# Minibinder mutations against a PemK-like protein

The target is a PemK-like protein from Paenibacillus sp. GM2FR.

Target sequence: MIVHMFYYGIRYIVFFKKILMRLEESDMMENIKENINVGEIWFADLGKKEGSVQSGRRPVIVMFNHDYSPLIGIVPLTSKVKKKFPVHVDFFTYEGLKEDSTALVEQITTLHYSNFKFKITEVTPKKMNLLKKAYLIHTGIEIPPELL

Starting binder sequence: MSWSSDLSGGLTLEELQARLEFVMEMIRNNSKELRRLRRRGDDSDEEREVERALARAFVQLGQARQDMAEYFARQ

Predicted structure:
């Protein structure tokens, strides 16, 4: 009957629509990686971590994004800092954040591009230089004279 | 490419809600700060920075609301 054949046609259409949505999602995820730039702040999901390691959904600063890797270098932001260290860089709400925050450069890590949700803002070149200097301090690398 | 960074078709409802809440809180906190700075009355550079931050946040709010509306239209 026409109604019976129409039902089977609808089920196949729904099935193919789901497959097409997965293909579109894969293409969008590749575009996300290419649109994640150094100096941007993104809302991202770091997942569950143990102890004092920053975890969960939070702003992150993009430190590097190499063409050869799906992993993005990030520094997490937190609003819950008890003691400040020389490797910390302060950020304020007027820089595009919902609350005053601290960049924990000592917790620099990598995150797969698929965990990046949406762009929040960009850091200034001056703040980026402070983050780079903090990374040199963190790793014990001698600061080049041109950065002093 | 600001338009392609708008991945509303790829974001879950929870992620879209988080974006909206993030922008709304940013507006709330900067509005409080702007009122404080204006009561001070010294026409500071900080006041201008907060005004620019609010302008940007309202643009982001418009985009976040549009993305939410498009999500529900596709359901």
């Amino acid at each position: 009957m026409i109604v019976h054949m129409f039902y089977y046609g609808i089920r196949y259409i729904v099935f193919f629509k789901k497959i097409l949505m997965r293909l579109e999602e894969s293409d969008m995820m590749e575009n996300i990686k290419e649109n994640i730039n150094v100096g941007e702040i993104w809302f991202a999901d770091l997942g569950k971590k143990e102890g004092s390691v920053q975890s969960g959904r939070r702003p992150v600063i993009v430190m590097f994004n190499h063409d050869y890797s799906p992993l993005i270098g990030i520094v997490p932001l937190t609003s819950k800092v008890k003691k400040k260290f020389p490797v910390h860089v302060d950020f304020f709400t007027y820089e595009g954040l919902k609350e005053d925050s601290t960049a924990l450069v000592e917790q620099i890590t990598t995150l797969h591009y698929s965990n990046f949700k949406f762009k929040i803002t960009e850091v200034t070149p001056k703040k980026m230089n402070l983050l780079k200097k903090a990374y040199l301090i963190h790793t014990g690398i001698e600061i080049p004279p041109e950065l002093l | 490419m600001s338009w392609s960074s708008d991945l509303s078709g790829g974001l879950t409802l929870e992620e879209l809600q988080a974006r909206l809440e993030f922008v709304m809180e940013m507006i709330r906190n900067n509005s409080k700060e702007l009122r404080r700075l204006r009561r001070r009355g010294d026409d500071s550079d900080e006041e201008r920075e907060v005004e620019r931050a609010l302008a940007r946040a309202f643009v982001q709010l418009g985009q976040a609301r549009q993305d939410m509306a498009e999500y529900f239209a596709r359901q």

All structures and interface effects described here are computed predictions, not measurements.

## Contacts across the binder's helices

Trial 1 makes L7Y and Q60E in the starting design, the first incumbent. Binder Leu7, in helix 1, rests against target Ile32, and Gln60, in helix 3, hydrogen-bonds to the backbone of target Ile120. The modelled interaction gets weaker, and the variant has no reliable placement. Glutamate cannot donate a hydrogen bond as glutamine can, though the bulkier tyrosine may also contribute.

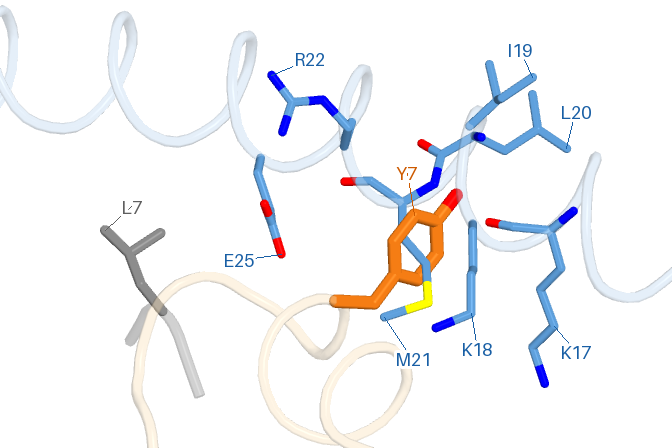
L7Y laid onto the incumbent's pose near target Lys17 to Arg22 and Glu25, with the old side chain gray, the new one orange and target residues blue. In every panel, a dashed line is a polar contact in that particular model; the text follows the consensus of the predictions, so the two can differ.

Trial 2 pairs N30H with A53Q. Asn30, in helix 2, grazes target Thr93, Tyr94 and Leu97, while Ala53, in helix 3, sits against Tyr94. This variant is predicted to bind worse, and its position is uncertain. Both replacements are larger, so crowding around target Tyr94 is plausible.

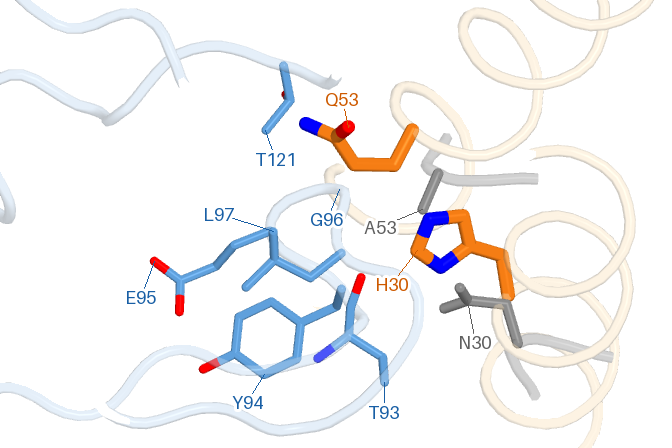
N30H and A53Q beside target Thr93 to Leu97 and Thr121.

In trial 3, E25M replaces a helix 2 glutamate that lies along target Lys98. The modelled interface deteriorates, leaving no dependable pose. Methionine may give up a useful attraction between opposite charges while keeping a long side chain to accommodate.

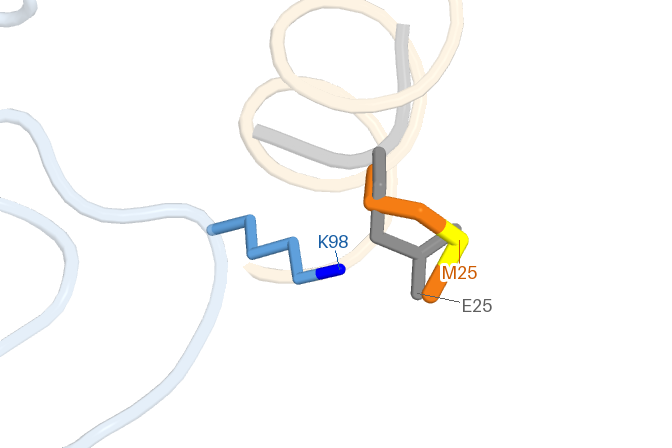
E25M next to target Lys98.

Trial 4 combines M26K and Q60P. Met26, in helix 2, covers target Gly96 and Leu97, and Gln60 bonds to the target's Ile120 backbone. Predicted binding is much worse, with no clear docking arrangement. Lysine brings charge to a largely nonpolar contact, and proline removes the hydrogen-bonding amide and may distort helix 3. The starting design remains the incumbent.

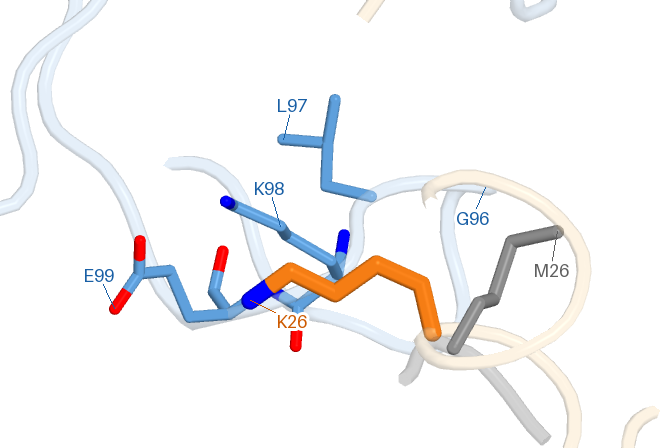
M26K laid onto the incumbent's pose beside target Gly96 to Glu99.

## Helix 2 and the binder's N-terminal segment

Trial 5 introduces F22Y and E25G in helix 2. Phe22 nestles among target Pro59, Leu97, Lys98 and Ile120, and binder Glu25 leans on Lys98. The modelled interaction gets stronger, and this variant becomes the incumbent. Tyr22 keeps the ring's contacts, adds target Phe43 and Phe118, and hydrogen-bonds to the Lys98 backbone. Gly25 only brushes Lys98, which binder Met26 now reaches. A hydroxyl that finds a polar partner beside a hydrophobic patch could explain the gain, but glycine may also help by making room.

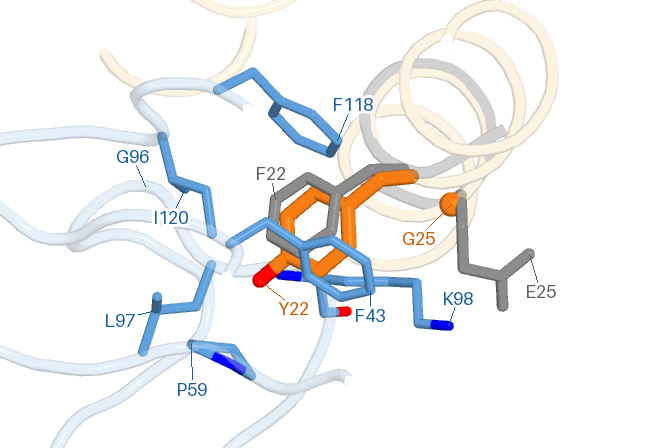
F22Y and E25G among target Phe43, Pro59, Gly96 to Lys98, Phe118 and Ile120.

Trial 6 tests S5T and R19I. Ser5, in the N-terminal loop, has no lasting target contact, whereas Arg19, in helix 2, lies against target Phe118. The modelled interface deteriorates sharply, and the binder cannot be placed with confidence. Branched, uncharged isoleucine may suit the aromatic ring less well than a long cationic side chain, although its effect is not separated from S5T.

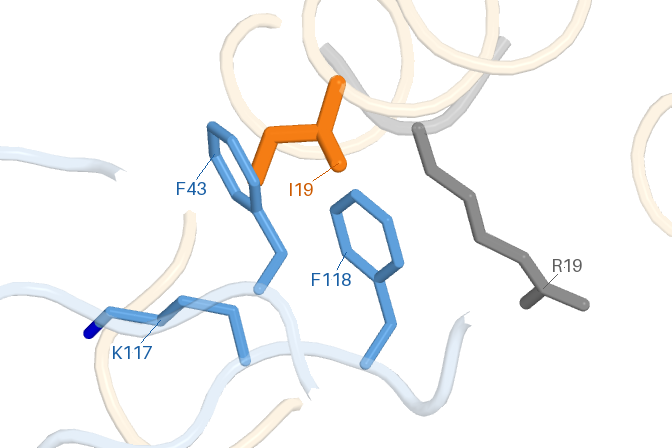
R19I laid onto the incumbent's pose near target Phe43, Lys117 and Phe118.

Trial 7 makes W3K, where the loop residue Trp3 rests on target Met28. The binder is predicted to bind far worse, and its pose is unresolved. A charged, flexible lysine probably cannot replace the broad indole surface against methionine.

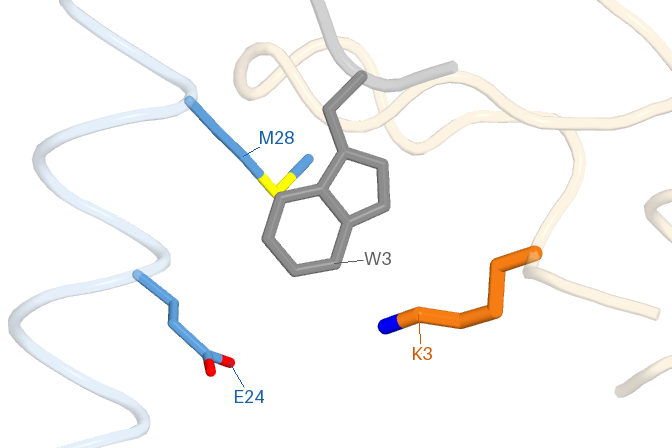
W3K laid onto the incumbent's pose near target Glu24 and Met28.

Trial 8 brings together G9L and M26V. Gly9, in helix 1, makes no consistent target contact, and Met26 spans target Gly96, Leu97 and Lys98. The modelled interface improves, so both mutations enter the incumbent. Val26 keeps the same partners with a more compact side chain, and Leu9 lightly touches target Met28. Either a neater fit or the extra nonpolar surface could be responsible.

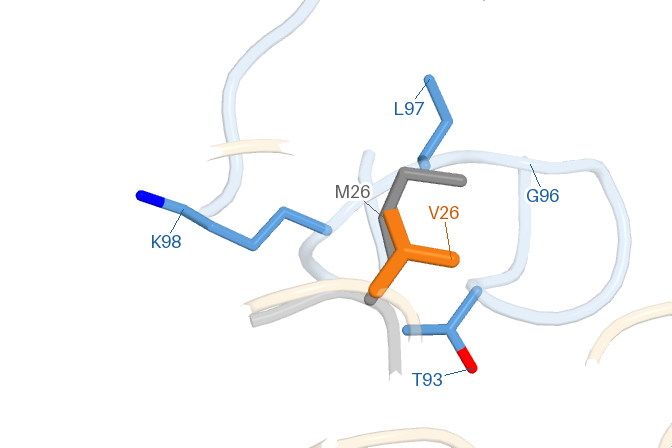
M26V beside target Thr93, Gly96, Leu97 and Lys98.

In trial 9, V26G removes the side chain facing target Gly96 to Lys98. The modelled interaction gets much weaker, with no trustworthy pose. Position 26 seems to need some hydrophobic bulk, and a glycine directly after binder Gly25 may also loosen the helix.

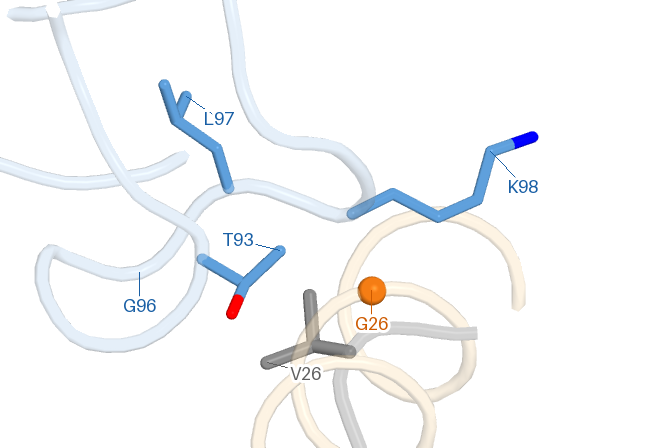
V26G laid onto the incumbent's pose beside target Thr93 and Gly96 to Lys98.

## Around target Lys117 and Phe118

Trial 10 applies R19Y and Y22H. Arg19 contacts target Phe118, while Tyr22 fills the patch between target Phe43 and Leu97 and bonds to the Lys98 backbone. Predicted binding is far worse, and the binder shifts. Tyr19 still meets Phe118, but His22 loses Phe43, Pro59 and Phe118 and bonds to the backbone of target Gly96 instead. Binder Glu15 loses its salt bridge to target Lys117, and Val26 leaves Gly96 and Lys98. Histidine may be too small and polar for this patch, though R19Y could also drive the shift.

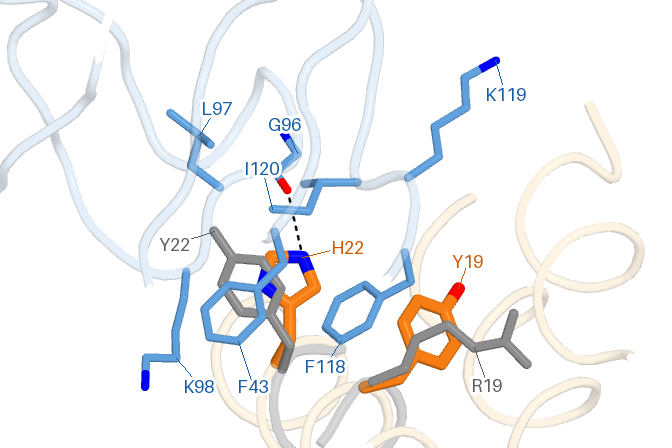
Y22H and R19Y among target Phe43, Gly96 to Lys98 and Phe118 to Ile120.

Trial 11 makes E15M and G25Y in helix 2. Glu15 forms a salt bridge with target Lys117, and Gly25 skims target Lys98. The modelled interface deteriorates. Met15 still touches Lys117 but cannot pair with its charge, and Tyr25 now lies against Lys98. The lost salt bridge is a likely cost, which the added ring evidently does not offset.

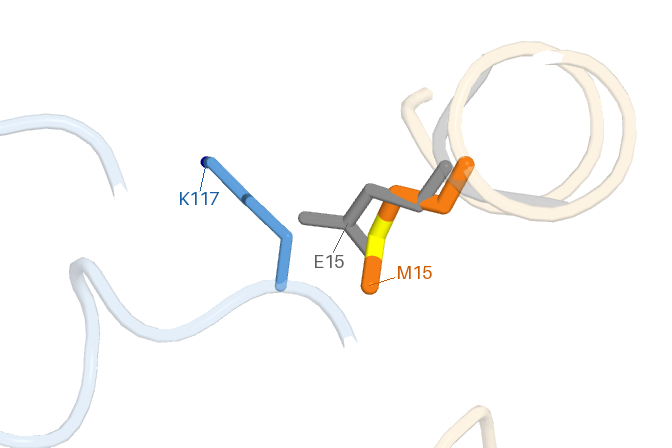
E15M next to target Lys117.

Trial 12 pairs A18P with R19N, both in helix 2. Ala18 is at the fringe of target Phe118, and Arg19 contacts it more fully. The modelled interaction gets far weaker, and no convincing pose emerges. Proline may kink the helix, and asparagine may be too short to cover the ring.

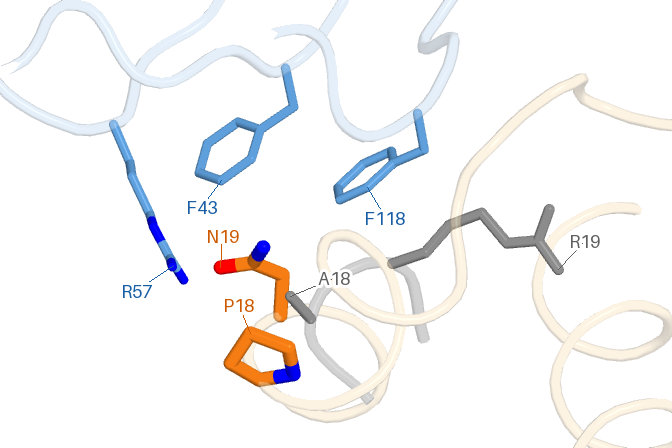
R19N and A18P laid onto the incumbent's pose near target Phe43, Arg57 and Phe118.

Trial 13 combines G10L and R19K. Gly10, in helix 1, has marginal contact with target Met28, and Arg19 lies on target Phe118. This variant is predicted to bind better and takes over as the incumbent. Leu10 reaches target Glu25, Met28 and Met29, while Lys19 keeps Phe118. Binder Leu9 also settles onto Met28, and Leu11 meets target Lys117. Wider hydrophobic coverage of the target's methionines is a plausible explanation, although neither mutation is tested alone.

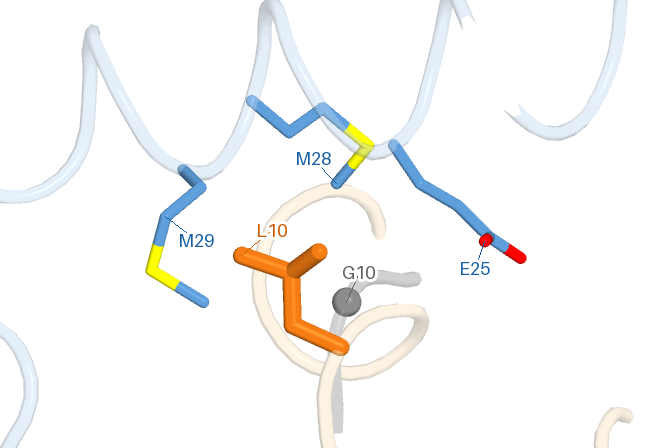
G10L against target Glu25, Met28 and Met29.

## The target's Thr93 to Asp100 segment and nearby contacts

Trial 14 tests G25S and A53G. Gly25 sits at the edge of target Lys98, and Ala53 presses on target Tyr94. The modelled interaction gets weaker. Ser25 makes fuller contact with Lys98, but Gly53 hardly reaches Tyr94. Binder Leu10 also loses target Glu25, and Tyr22 loses target Pro59. Removing alanine's methyl group may loosen the fit, or serine may nudge the binder aside.

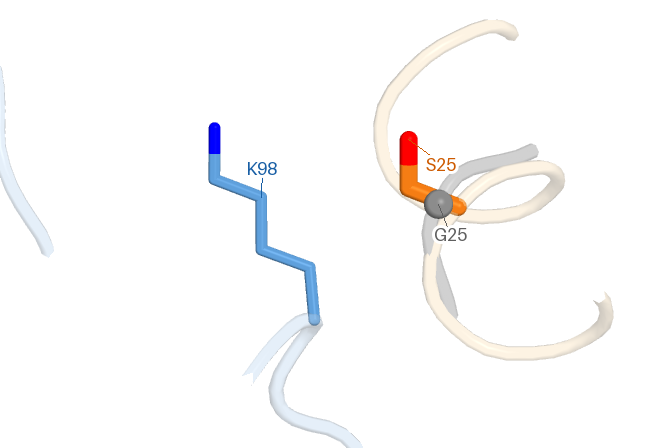
G25S next to target Lys98.

Trial 15 introduces Y22D and Q60K, replacing the ring in the target's hydrophobic patch and the amide bonded to its Ile120 backbone. The modelled interface deteriorates greatly, and the binder's placement is doubtful. Aspartate would put a charge among nonpolar residues and remove the aromatic surface, while lysine may not reproduce glutamine's bonding geometry.

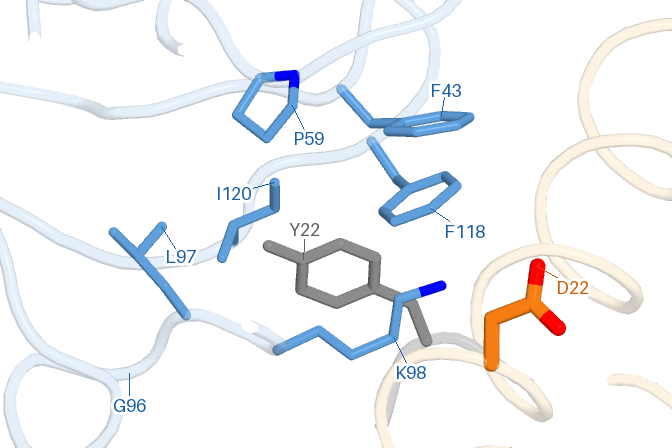
Y22D laid onto the incumbent's pose among target Phe43, Pro59, Gly96 to Lys98, Phe118 and Ile120.

Trial 16 makes L10I and V26R. Leu10 covers target Glu25, Met28 and Met29, and Val26 fits against target Gly96 to Lys98. The binder is predicted to bind much worse, in a shifted pose. Ile10 keeps only Met28 of those partners and picks up target Ile32. Arg26 retains its neighbours and bonds to the Gly96 backbone, but binder Arg56 loses its bond to the target's Tyr94 backbone, and Leu7 loses target Asn35. Arginine's bulk, or isoleucine's different branching, may displace the binder enough to outweigh the new bond.

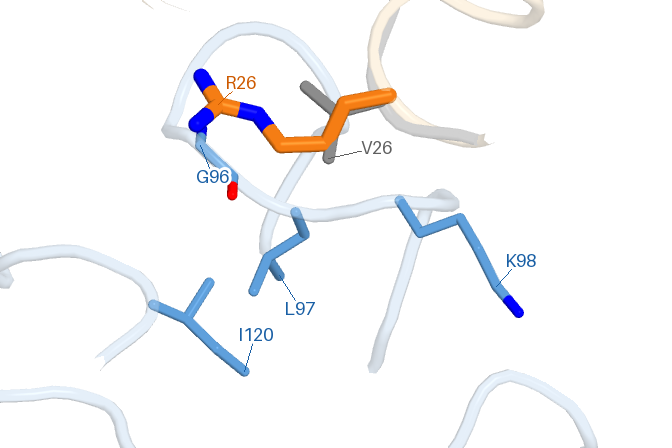
V26R beside target Gly96, Leu97, Lys98 and Ile120.

In trial 17, Q60N shortens the side chain that hydrogen-bonds to the backbone of target Ile120. The modelled interaction gets far weaker, with no settled pose. Asparagine has the same amide but one methylene fewer, so reach probably matters as well as chemistry.

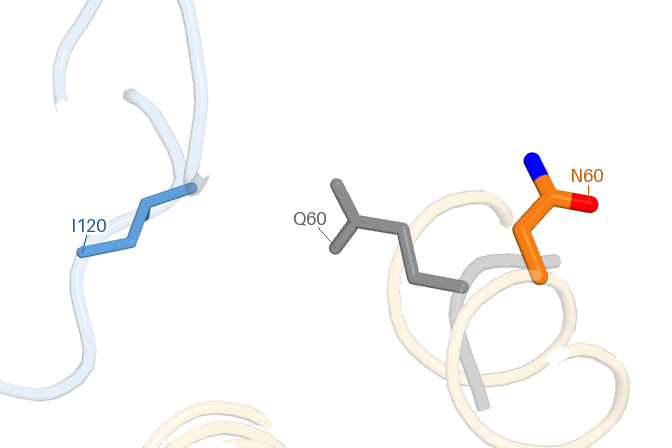
Q60N laid onto the incumbent's pose near target Ile120.

Trial 18 makes K19L, at the lysine lying across target Phe118. The modelled interface deteriorates. Leu19 still contacts the ring, but binder Leu11 loses target Lys117. As with the isoleucine, tyrosine and asparagine variants, the positive charge is gone, suggesting that Phe118 favors a flexible cation, perhaps through cation–π attraction.

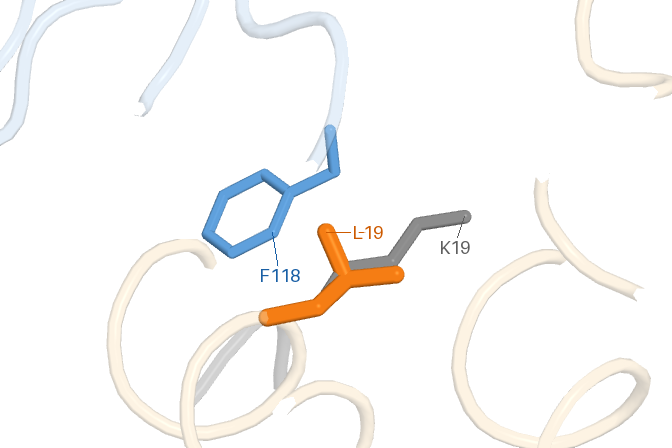
K19L next to target Phe118.

Trial 19 tests E33R, at a helix 2 glutamate with no persistent target contact. Predicted binding is better, and the variant becomes the incumbent. Arg33 forms a salt bridge with target Asp100, hydrogen-bonds to Thr93 and lies against Tyr94. Binder Asn30 also gains a bond to Thr93, and Glu46 reaches Tyr94. Reversing the charge probably turns an unfavorable neighbour of Asp100 into a partner.

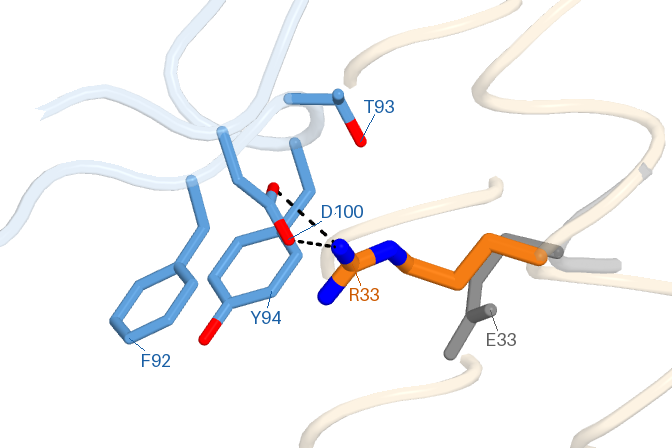
E33R among target Phe92, Thr93, Tyr94 and Asp100.

## What the target favors

The best design carries G9L, G10L, R19K, F22Y, E25G, M26V and E33R. It is predicted to bind far better than the starting design, with a confidently modelled interface.

Final binder sequence: MSWSSDLSLLLTLEELQAKLEYVMGVIRNNSKRLRRLRRRGDDSDEEREVERALARAFVQLGQARQDMAEYFARQ

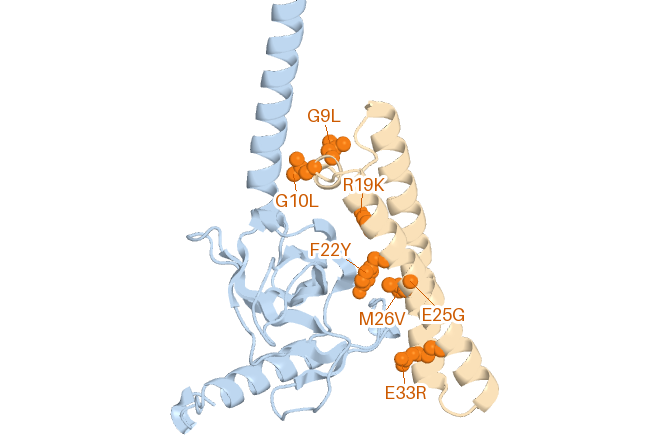
The final complex, with the target pale blue, the binder pale orange and side chains that differ from the start as orange spheres.

The predictions favor an interface centred on binder helix 2. Position 22 suits tyrosine, which covers the target's hydrophobic patch and bonds to the Lys98 backbone, and position 26 suits a nonpolar residue such as valine. Glu15 pairs with target Lys117, a long cation at position 19 lies on Phe118, and Arg33 pairs with Asp100. Binder Glu14 bridges to target Arg57 and Asn29 bonds to the Lys98 backbone, though neither is varied. Glycine at position 25 is favored only in combination with other mutations.

On one flank, the models favor leucines at binder positions 7, 9 and 10 against the target's helical surface around Met28 and Ile32. Trp3 appears worth keeping, although it is not among the final design's steady contacts. On the other flank, they favor small Ala53 against target Tyr94, Arg56 at its backbone, and the full reach of Gln60 toward the Ile120 backbone.

The clearest changes to avoid, by these predictions, are lysine at binder position 3, methionine at 25, glycine at 26, leucine at 19 and asparagine at 60. Paired mutations also argue, less directly, against charge at 22 or 26, losing the acid at 15, and proline within the helices.